Substitutions in a minibinder against a Bacillota recombinase

The target is a recombinase from Bacillota, or possibly one domain of it.

Target sequence: MERITEKDSSGRWSIPSEQNEAAAARLAAFENAYERLIARQSEIAAKMEALKAQGKQKTAQFRELFGEKLMNQNTLALWETYGVR

Starting minibinder: DSKLERLIEKIISNIFSQIRDIIEGEMSSKQIKKLANNAFELIEFIEEILKSDDDDDEEFDEKFEERIEKIISEAKSELKEILRKLQ

Predicted starting complex, target first:
Amino acid sequence: MERITEKDSSGRWSIPSEQNEAAAARLAAFENAYERLIARQSEIAAKMEALKAQGKQKTAQFRELFGEKLMNQNTLALWETYGVR
Amino acid sequence: DSKLERLIEKIISNIFSQIRDIIEGEMSSKQIKKLANNAFELIEFIEEILKSDDDDDEEFDEKFEERIEKIISEAKSELKEILRKLQ
């Protein structure tokens, strides 16, 4: 992925004016991806709760959901560690 | 390949990607500890799956289990060394 932002002489990040539309599109894609990840975590929680209510917490299905939840938590933690929030 | 086996492979890929980021990245001790602890959580999940008798008729191939256990052992060793160097 090619960088759009530039550092000026004072060390501040900026966007060349000819790249404003590209920058907005890229930011929207990142925001959409973040929102999709959060929505998936809610969906996983609901699915895990439904399986628990059926007594199915010791199934492959439940473990797959739990594993995905942990991976997504790890992704969010990595983004926070690098300051992407 | 079952869905669970594919998930395990993806988790392993993430663990080694995180180890690589720690080694090659410019991270603070706090950031390194956080990523290493997250990687250990993922490893513990895999270990639990490999040890569990579940209610499904799912089983792992013995060669798959042996390979994953060896890879996890290597990852744990690298993570422990990383944390030791922070002390």

All structures and binding outcomes described here come from computation, not from measurement.

Round 1 tries I23L in the binder's first helix. Once it is made, the binder is predicted to grip the target about as tightly as the starting design does. Neither version can be placed reliably on the target, so there are no contacts to compare. The starting design remains the running best.

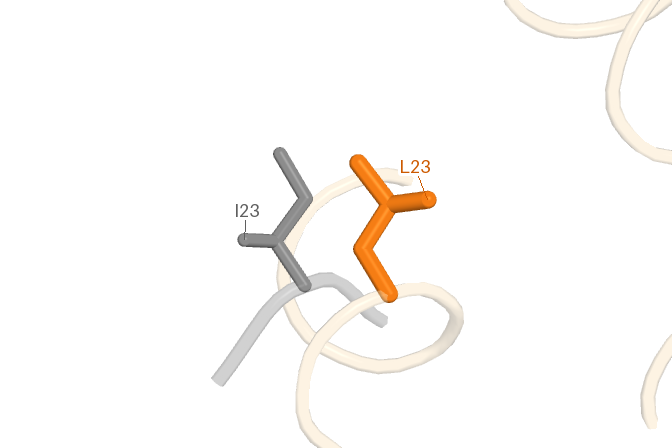
I23L is shown with the old side chain gray and the new one orange; target residues, blue in these close-ups, are too distant to appear here. Only one of the repeated predictions is pictured each time, with dashes for its possible hydrogen bonds; the discussion ignores those that don't recur across predictions.

Round 2 evaluates I11M, also in the first helix. This binder is predicted to bind more strongly than the running best. It now adopts a credible binding position, with M11 against the target's G67 and M71. Glycine leaves a hollow on a helix surface, which flexible methionine may fill better than branched isoleucine. I11M is carried forward.

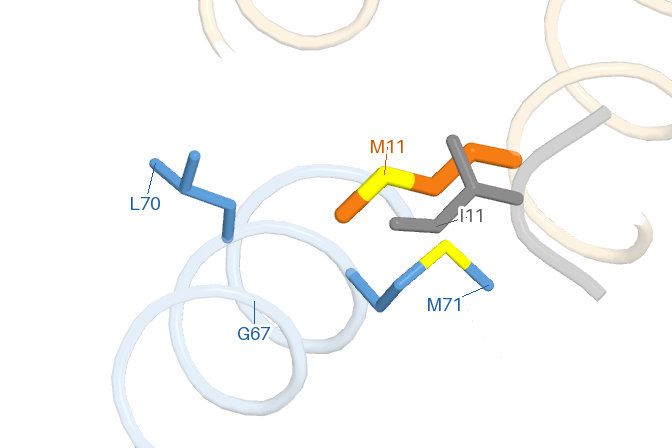
I11M is shown with target residues G67, L70 and M71.

After Q18T/F45H in round 3, the predicted affinity is higher. In the first helix, T18 keeps the hydrogen bond that glutamine made to the target's N74. In the second, H45 gives up phenylalanine's contact with target G67, still rests against R63, F66 and L70, and adds a hydrogen bond to the R63 backbone. Histidine offers both a flat ring and polar nitrogens, which plausibly suits this mixed surface. Neither substitution is tested alone, and both are kept.

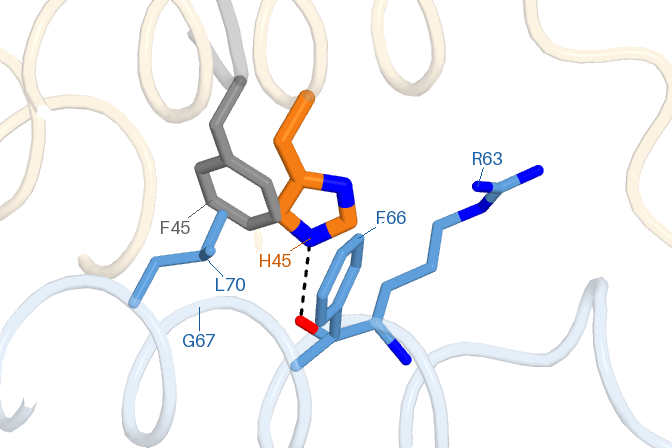
F45H is shown with target residues R63, F66, G67 and L70.

Round 4 assesses E48K/D55I, in the second helix and the loop after it. Predicted binding is far weaker than that of the running best. E48 only grazes the target's R63, and K48 makes no lasting contact. I55 reaches R63, but the backbone hydrogen bond from position 55 to target K58 disappears, as do the binder's D54 salt bridge to R63 and its D56 contacts with T59 and A60. Removing acidic groups near a basic patch probably unseats the loop. The pair is discarded.

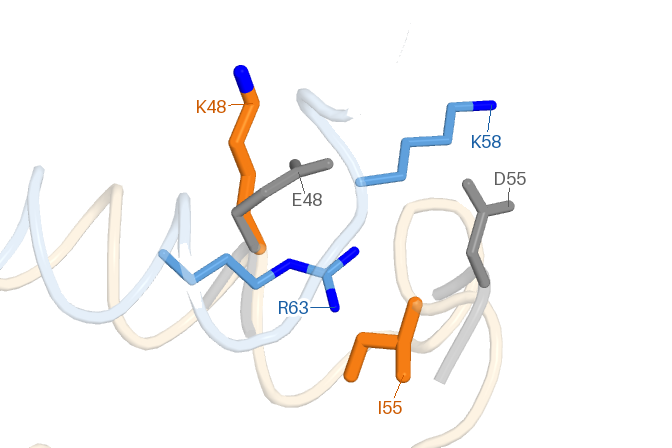
E48K/D55I is shown with target K58 and R63, the old binder overlaid on the new pose.

The D54L/D56E variant of round 5 is predicted to bind less avidly than the running best. In the binder's loop, D54 forms a salt bridge with target R63, while D56 touches T59 and hydrogen-bonds to the A60 backbone. Neither replacement holds a contact, and the binder's D55 loses its bond to K58. Leucine cannot pair with a charge, and glutamate may be too long for the backbone bond. Both aspartates stay.

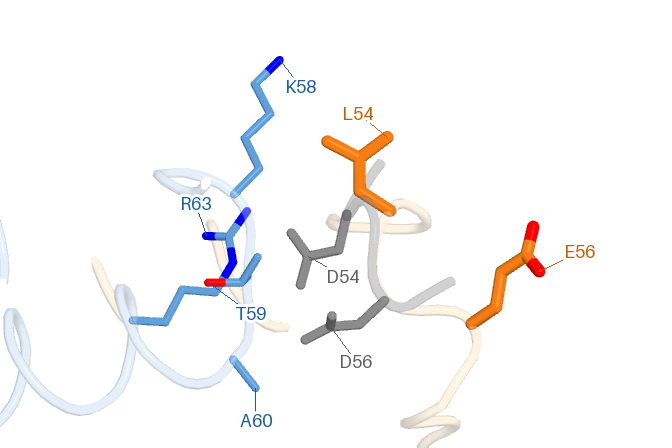
D54L/D56E is shown with target residues K58, T59, A60 and R63.

In round 6, the model suggests that E41D leaves affinity about where it was. In the second helix, E41 lies against the target's L70, which the shorter aspartate scarcely reaches. The binder's L4 and L7 gain contact with target R63, perhaps compensating. The running best is unchanged.

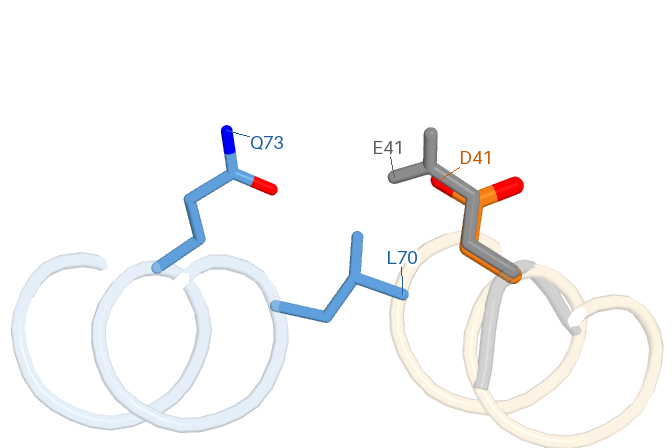
E41D is shown with target residues L70 and Q73.

Once L7I is made in round 7, the binder is expected to grip the target more loosely. In the first helix, L7 leans on the target's E64, whereas I7 meets M71 instead. The two side chains are equally large, so the earlier branching of isoleucine probably fits less well. Leucine is retained.

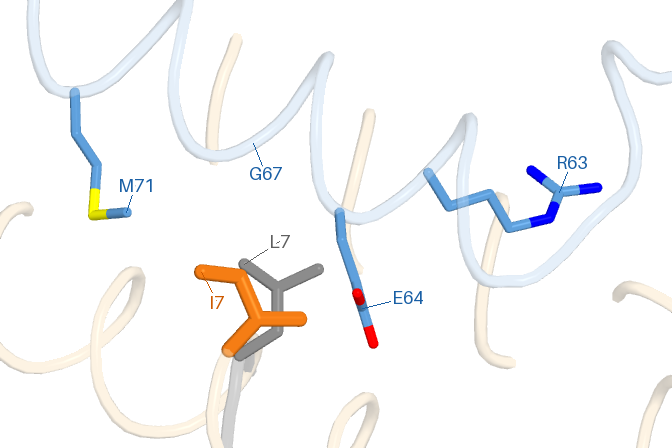
L7I is shown with target residues R63, E64, G67 and M71.

Round 8 evaluates D53S in the loop after the second helix. This binder is predicted to bind more weakly. D53 forms a salt bridge with the target's K58, and neutral serine finds no partner. The binder's D54 also loses its salt bridge to R63, and D55 its backbone bond to K58, which suggests that these loop contacts support one another. D53 stays.

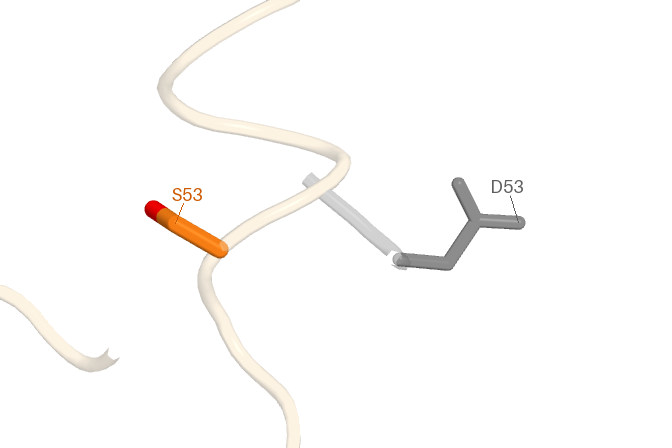
D53S is shown with the old binder overlaid on the new pose and no target residue near enough to draw.

After L7M/M11Y/Q31K in round 9, the predicted affinity is much lower. In the running best, L7 and M11 of the first helix touch target E64 and M71 respectively, and Q31 of the second touches T81. The variant has no dependable placement at all. A rigid tyrosine ring may crowd the surface near target G67, but the three effects cannot be separated. None is kept.

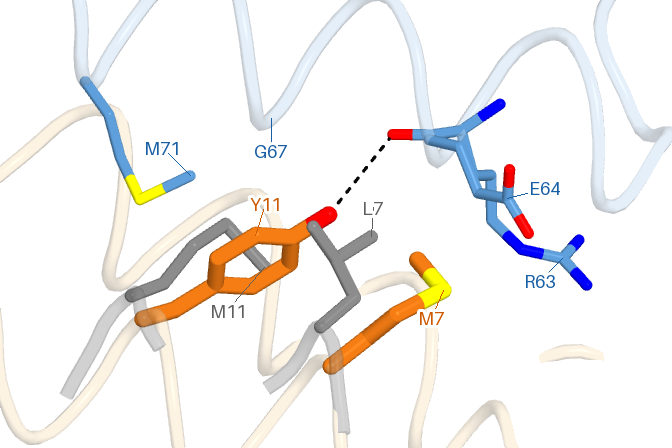
L7M and M11Y are shown with target residues R63, E64, G67 and M71.

Round 10 assesses K3Y/L7H in the first helix, and its computed binding is weaker than that of the running best. Y3, like lysine, merely brushes the target's E64. H7 keeps contact with E64, hydrogen-bonds to its backbone and reaches G67, while the binder's L4 loses target A60 and its D54 loses K58. The contacts do not clearly explain the decline, though burying a polar ring can cost more than a hydrogen bond returns. The pair is dropped.

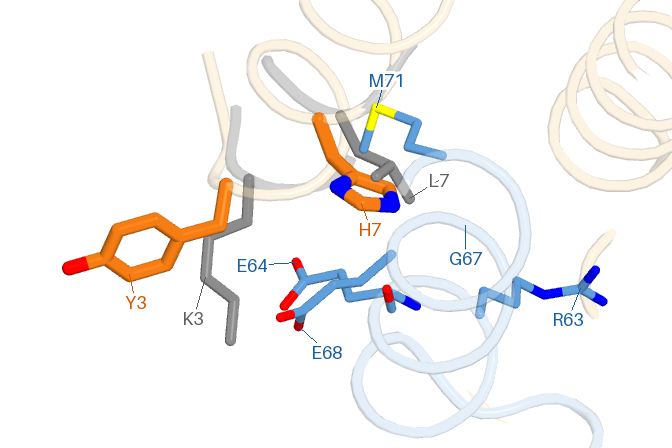
K3Y/L7H is shown with target residues R63, E64, G67, E68 and M71.

The K3R/D21R variant of round 11 is predicted to bind more avidly than the running best. Where K3 hardly reaches the target's E64, R3 forms a salt bridge with it and also touches A60. At the other end of the first helix, R21 keeps aspartate's contact with target L78 and adds a hydrogen bond to Y82. Arginine's reach and broad charged tip seem useful at both edges of the site. The substitutions share the credit and are carried forward.

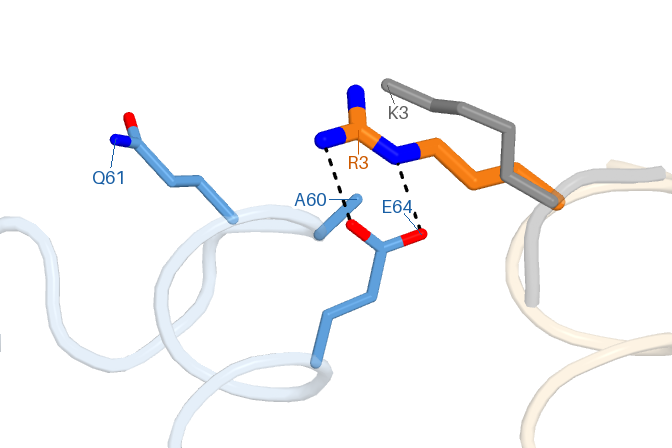
K3R is shown with target residues A60, Q61 and E64.

In round 12, the model suggests that R3K/I49Y/D53W leaves affinity far lower than before. It removes the arginine paired with target E64, enlarges the second-helix residue resting on R63, and replaces a loop aspartate that now only skims K58. No convincing complex remains. Crowding by the rings and loss of charge pairing could both contribute. All three are rejected.

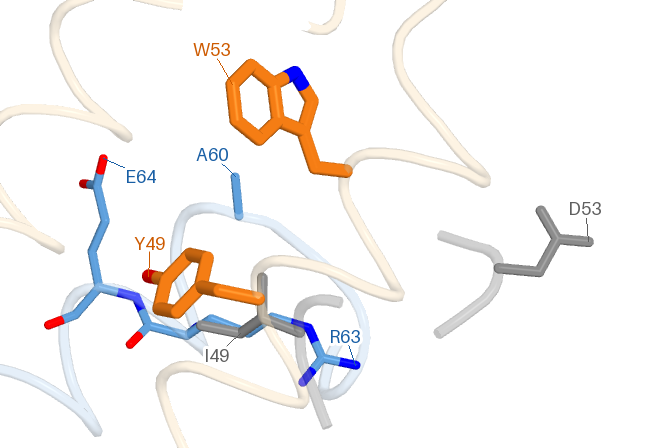
I49Y and D53W are shown with target residues A60, R63 and E64.

Once Q31H is made in round 13, the binder is predicted to grip about as tightly as the running best. Glutamine and histidine both sit against the target's T81, so this second-helix position appears to accept either polar side chain. The substitution is not adopted here.

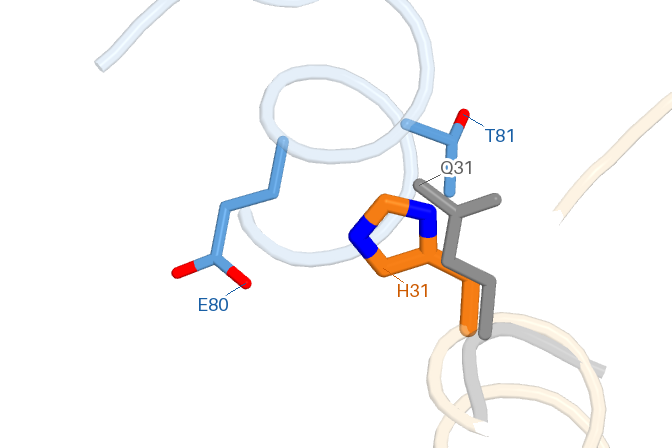
Q31H is shown with target residues E80 and T81.

Round 14 evaluates S52D in the acidic loop. This binder is predicted to bind about as strongly as the running best. S52 has no persistent contact, whereas D52 touches target K58 and forms a salt bridge with R63. The contacts do not explain the lack of gain, although neighbouring aspartates may already supply enough charge. Serine stays.

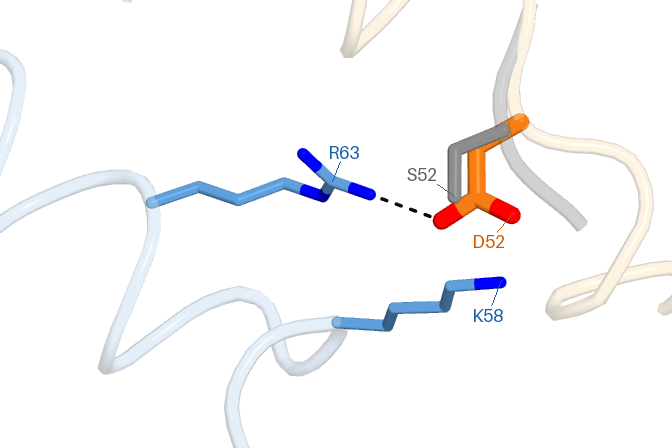
S52D is shown with target residues K58 and R63.

After N14D/Q31H/L42M in round 15, the predicted affinity is higher. In the first helix, D14 still touches target M71 but loses asparagine's hydrogen bond to N74. H31 stays against T81. In the second helix, leucine at 42 reaches only target L70, while methionine extends to M71 and N74 as well, and the binder's L7 and M11 gain contact with G67. A better-filled centre is a plausible cause. Q31H alone changed little, but the other two are never tested separately. All three are carried forward.

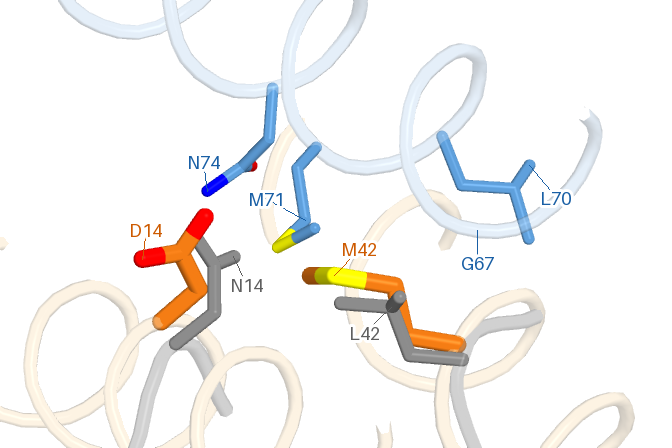
N14D and L42M are shown with target residues G67, L70, M71 and N74.

Round 16 assesses E41D/S52D, whose predicted binding is far weaker than that of the running best. The binder's E41 now hydrogen-bonds to target Q73 besides touching L70, and S52 lies just within reach of K58 and R63. The variant cannot be positioned with confidence. Aspartate may be too short to reach Q73, though that is not established. Each substitution was harmless alone in an earlier design, so tolerance evidently depends on context. Neither is kept.

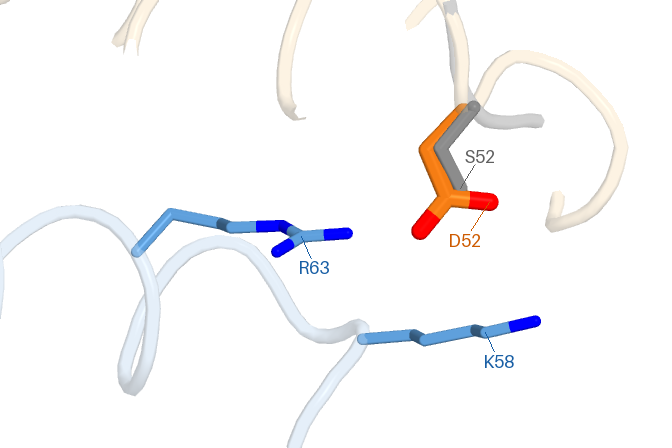
S52D is shown with target K58 and R63, the variant overlaid on the earlier design's pose.

The G25N/M27F variant of round 17 is expected to bind about as well as the running best. In the loop between the first two helices, N25 grazes target Y82, where glycine made no lasting contact. F27 lies against T81 and Y82, where methionine only skimmed T81. However, the binder's R21 loses contact with Y82 and a hydrogen bond to T81, and R3 leaves A60. Gains and losses seem to cancel, and the running best stands.

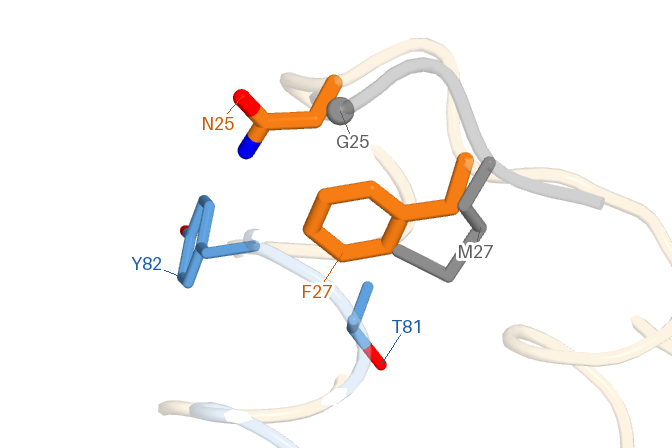
G25N/M27F is shown with target residues T81 and Y82.

In round 18, the model suggests that L4A/N38D leaves affinity much lower than before. L4 in the first helix covers target A60 and R63, and N38 in the second hydrogen-bonds to Q73. The variant has no reliable binding position. Alanine removes nonpolar bulk and aspartate replaces a neutral amide with a charge, so either could be responsible. Both are discarded.

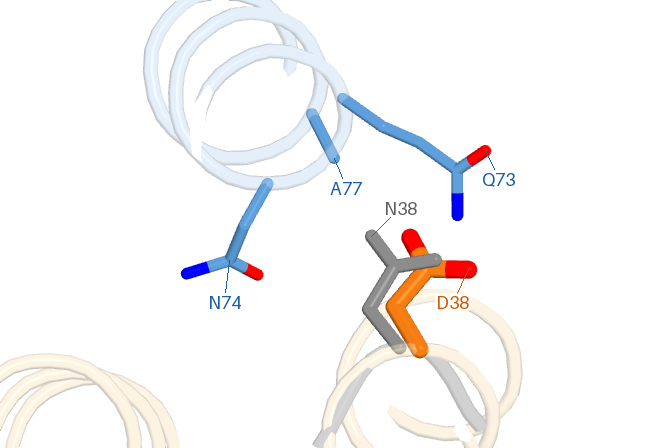
N38D is shown with target Q73, N74 and A77, the variant overlaid on the earlier design's pose.

The best design overall comes from round 15 and carries K3R/I11M/N14D/Q18T/D21R/Q31H/L42M/F45H. It has a confidently modelled interface and is predicted to bind far better than the start.

Its sequence is: DSRLERLIEKMISDIFSTIRRIIEGEMSSKHIKKLANNAFEMIEHIEEILKSDDDDDEEFDEKFEERIEKIISEAKSELKEILRKLQ

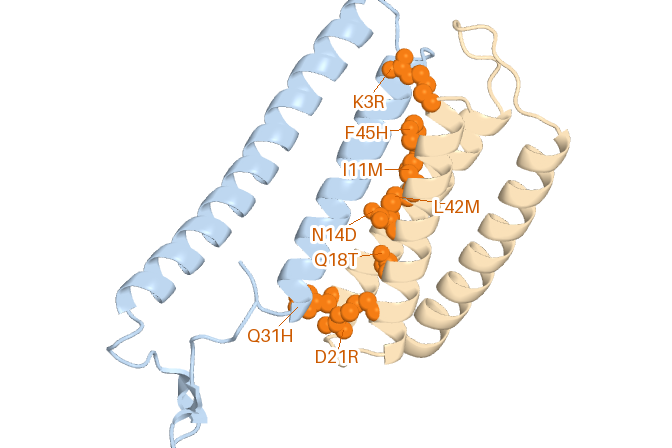
The final complex has the target in pale blue, the binder in pale orange, and the side chains changed from the start as orange spheres.

For this target, the predictions favor a nonpolar centre over its G67, L70 and M71, supplied by the binder's L7 and flexible methionines at 11 and 42. The binder's L4, L35 and I49 extend this packing, and H45 adds a ring that hydrogen-bonds to the target's R63 backbone. Around the centre, they favor polar side chains of suitable reach: T18 for target N74, N38 and E41 for Q73, and K34 for E80. Arginines at 3 and 21 secure the ends, at target E64 and at T81 and Y82. Aspartates at 53 to 56 suit the target's basic K58–R63 stretch.

The predictions argue against stripping acidic residues from that loop or replacing L7. They also disfavor combinations that put large rings at 11, 49 or 53, or that shorten L4 or E41, although those effects are not isolated. An added contact alone does not ensure higher predicted affinity.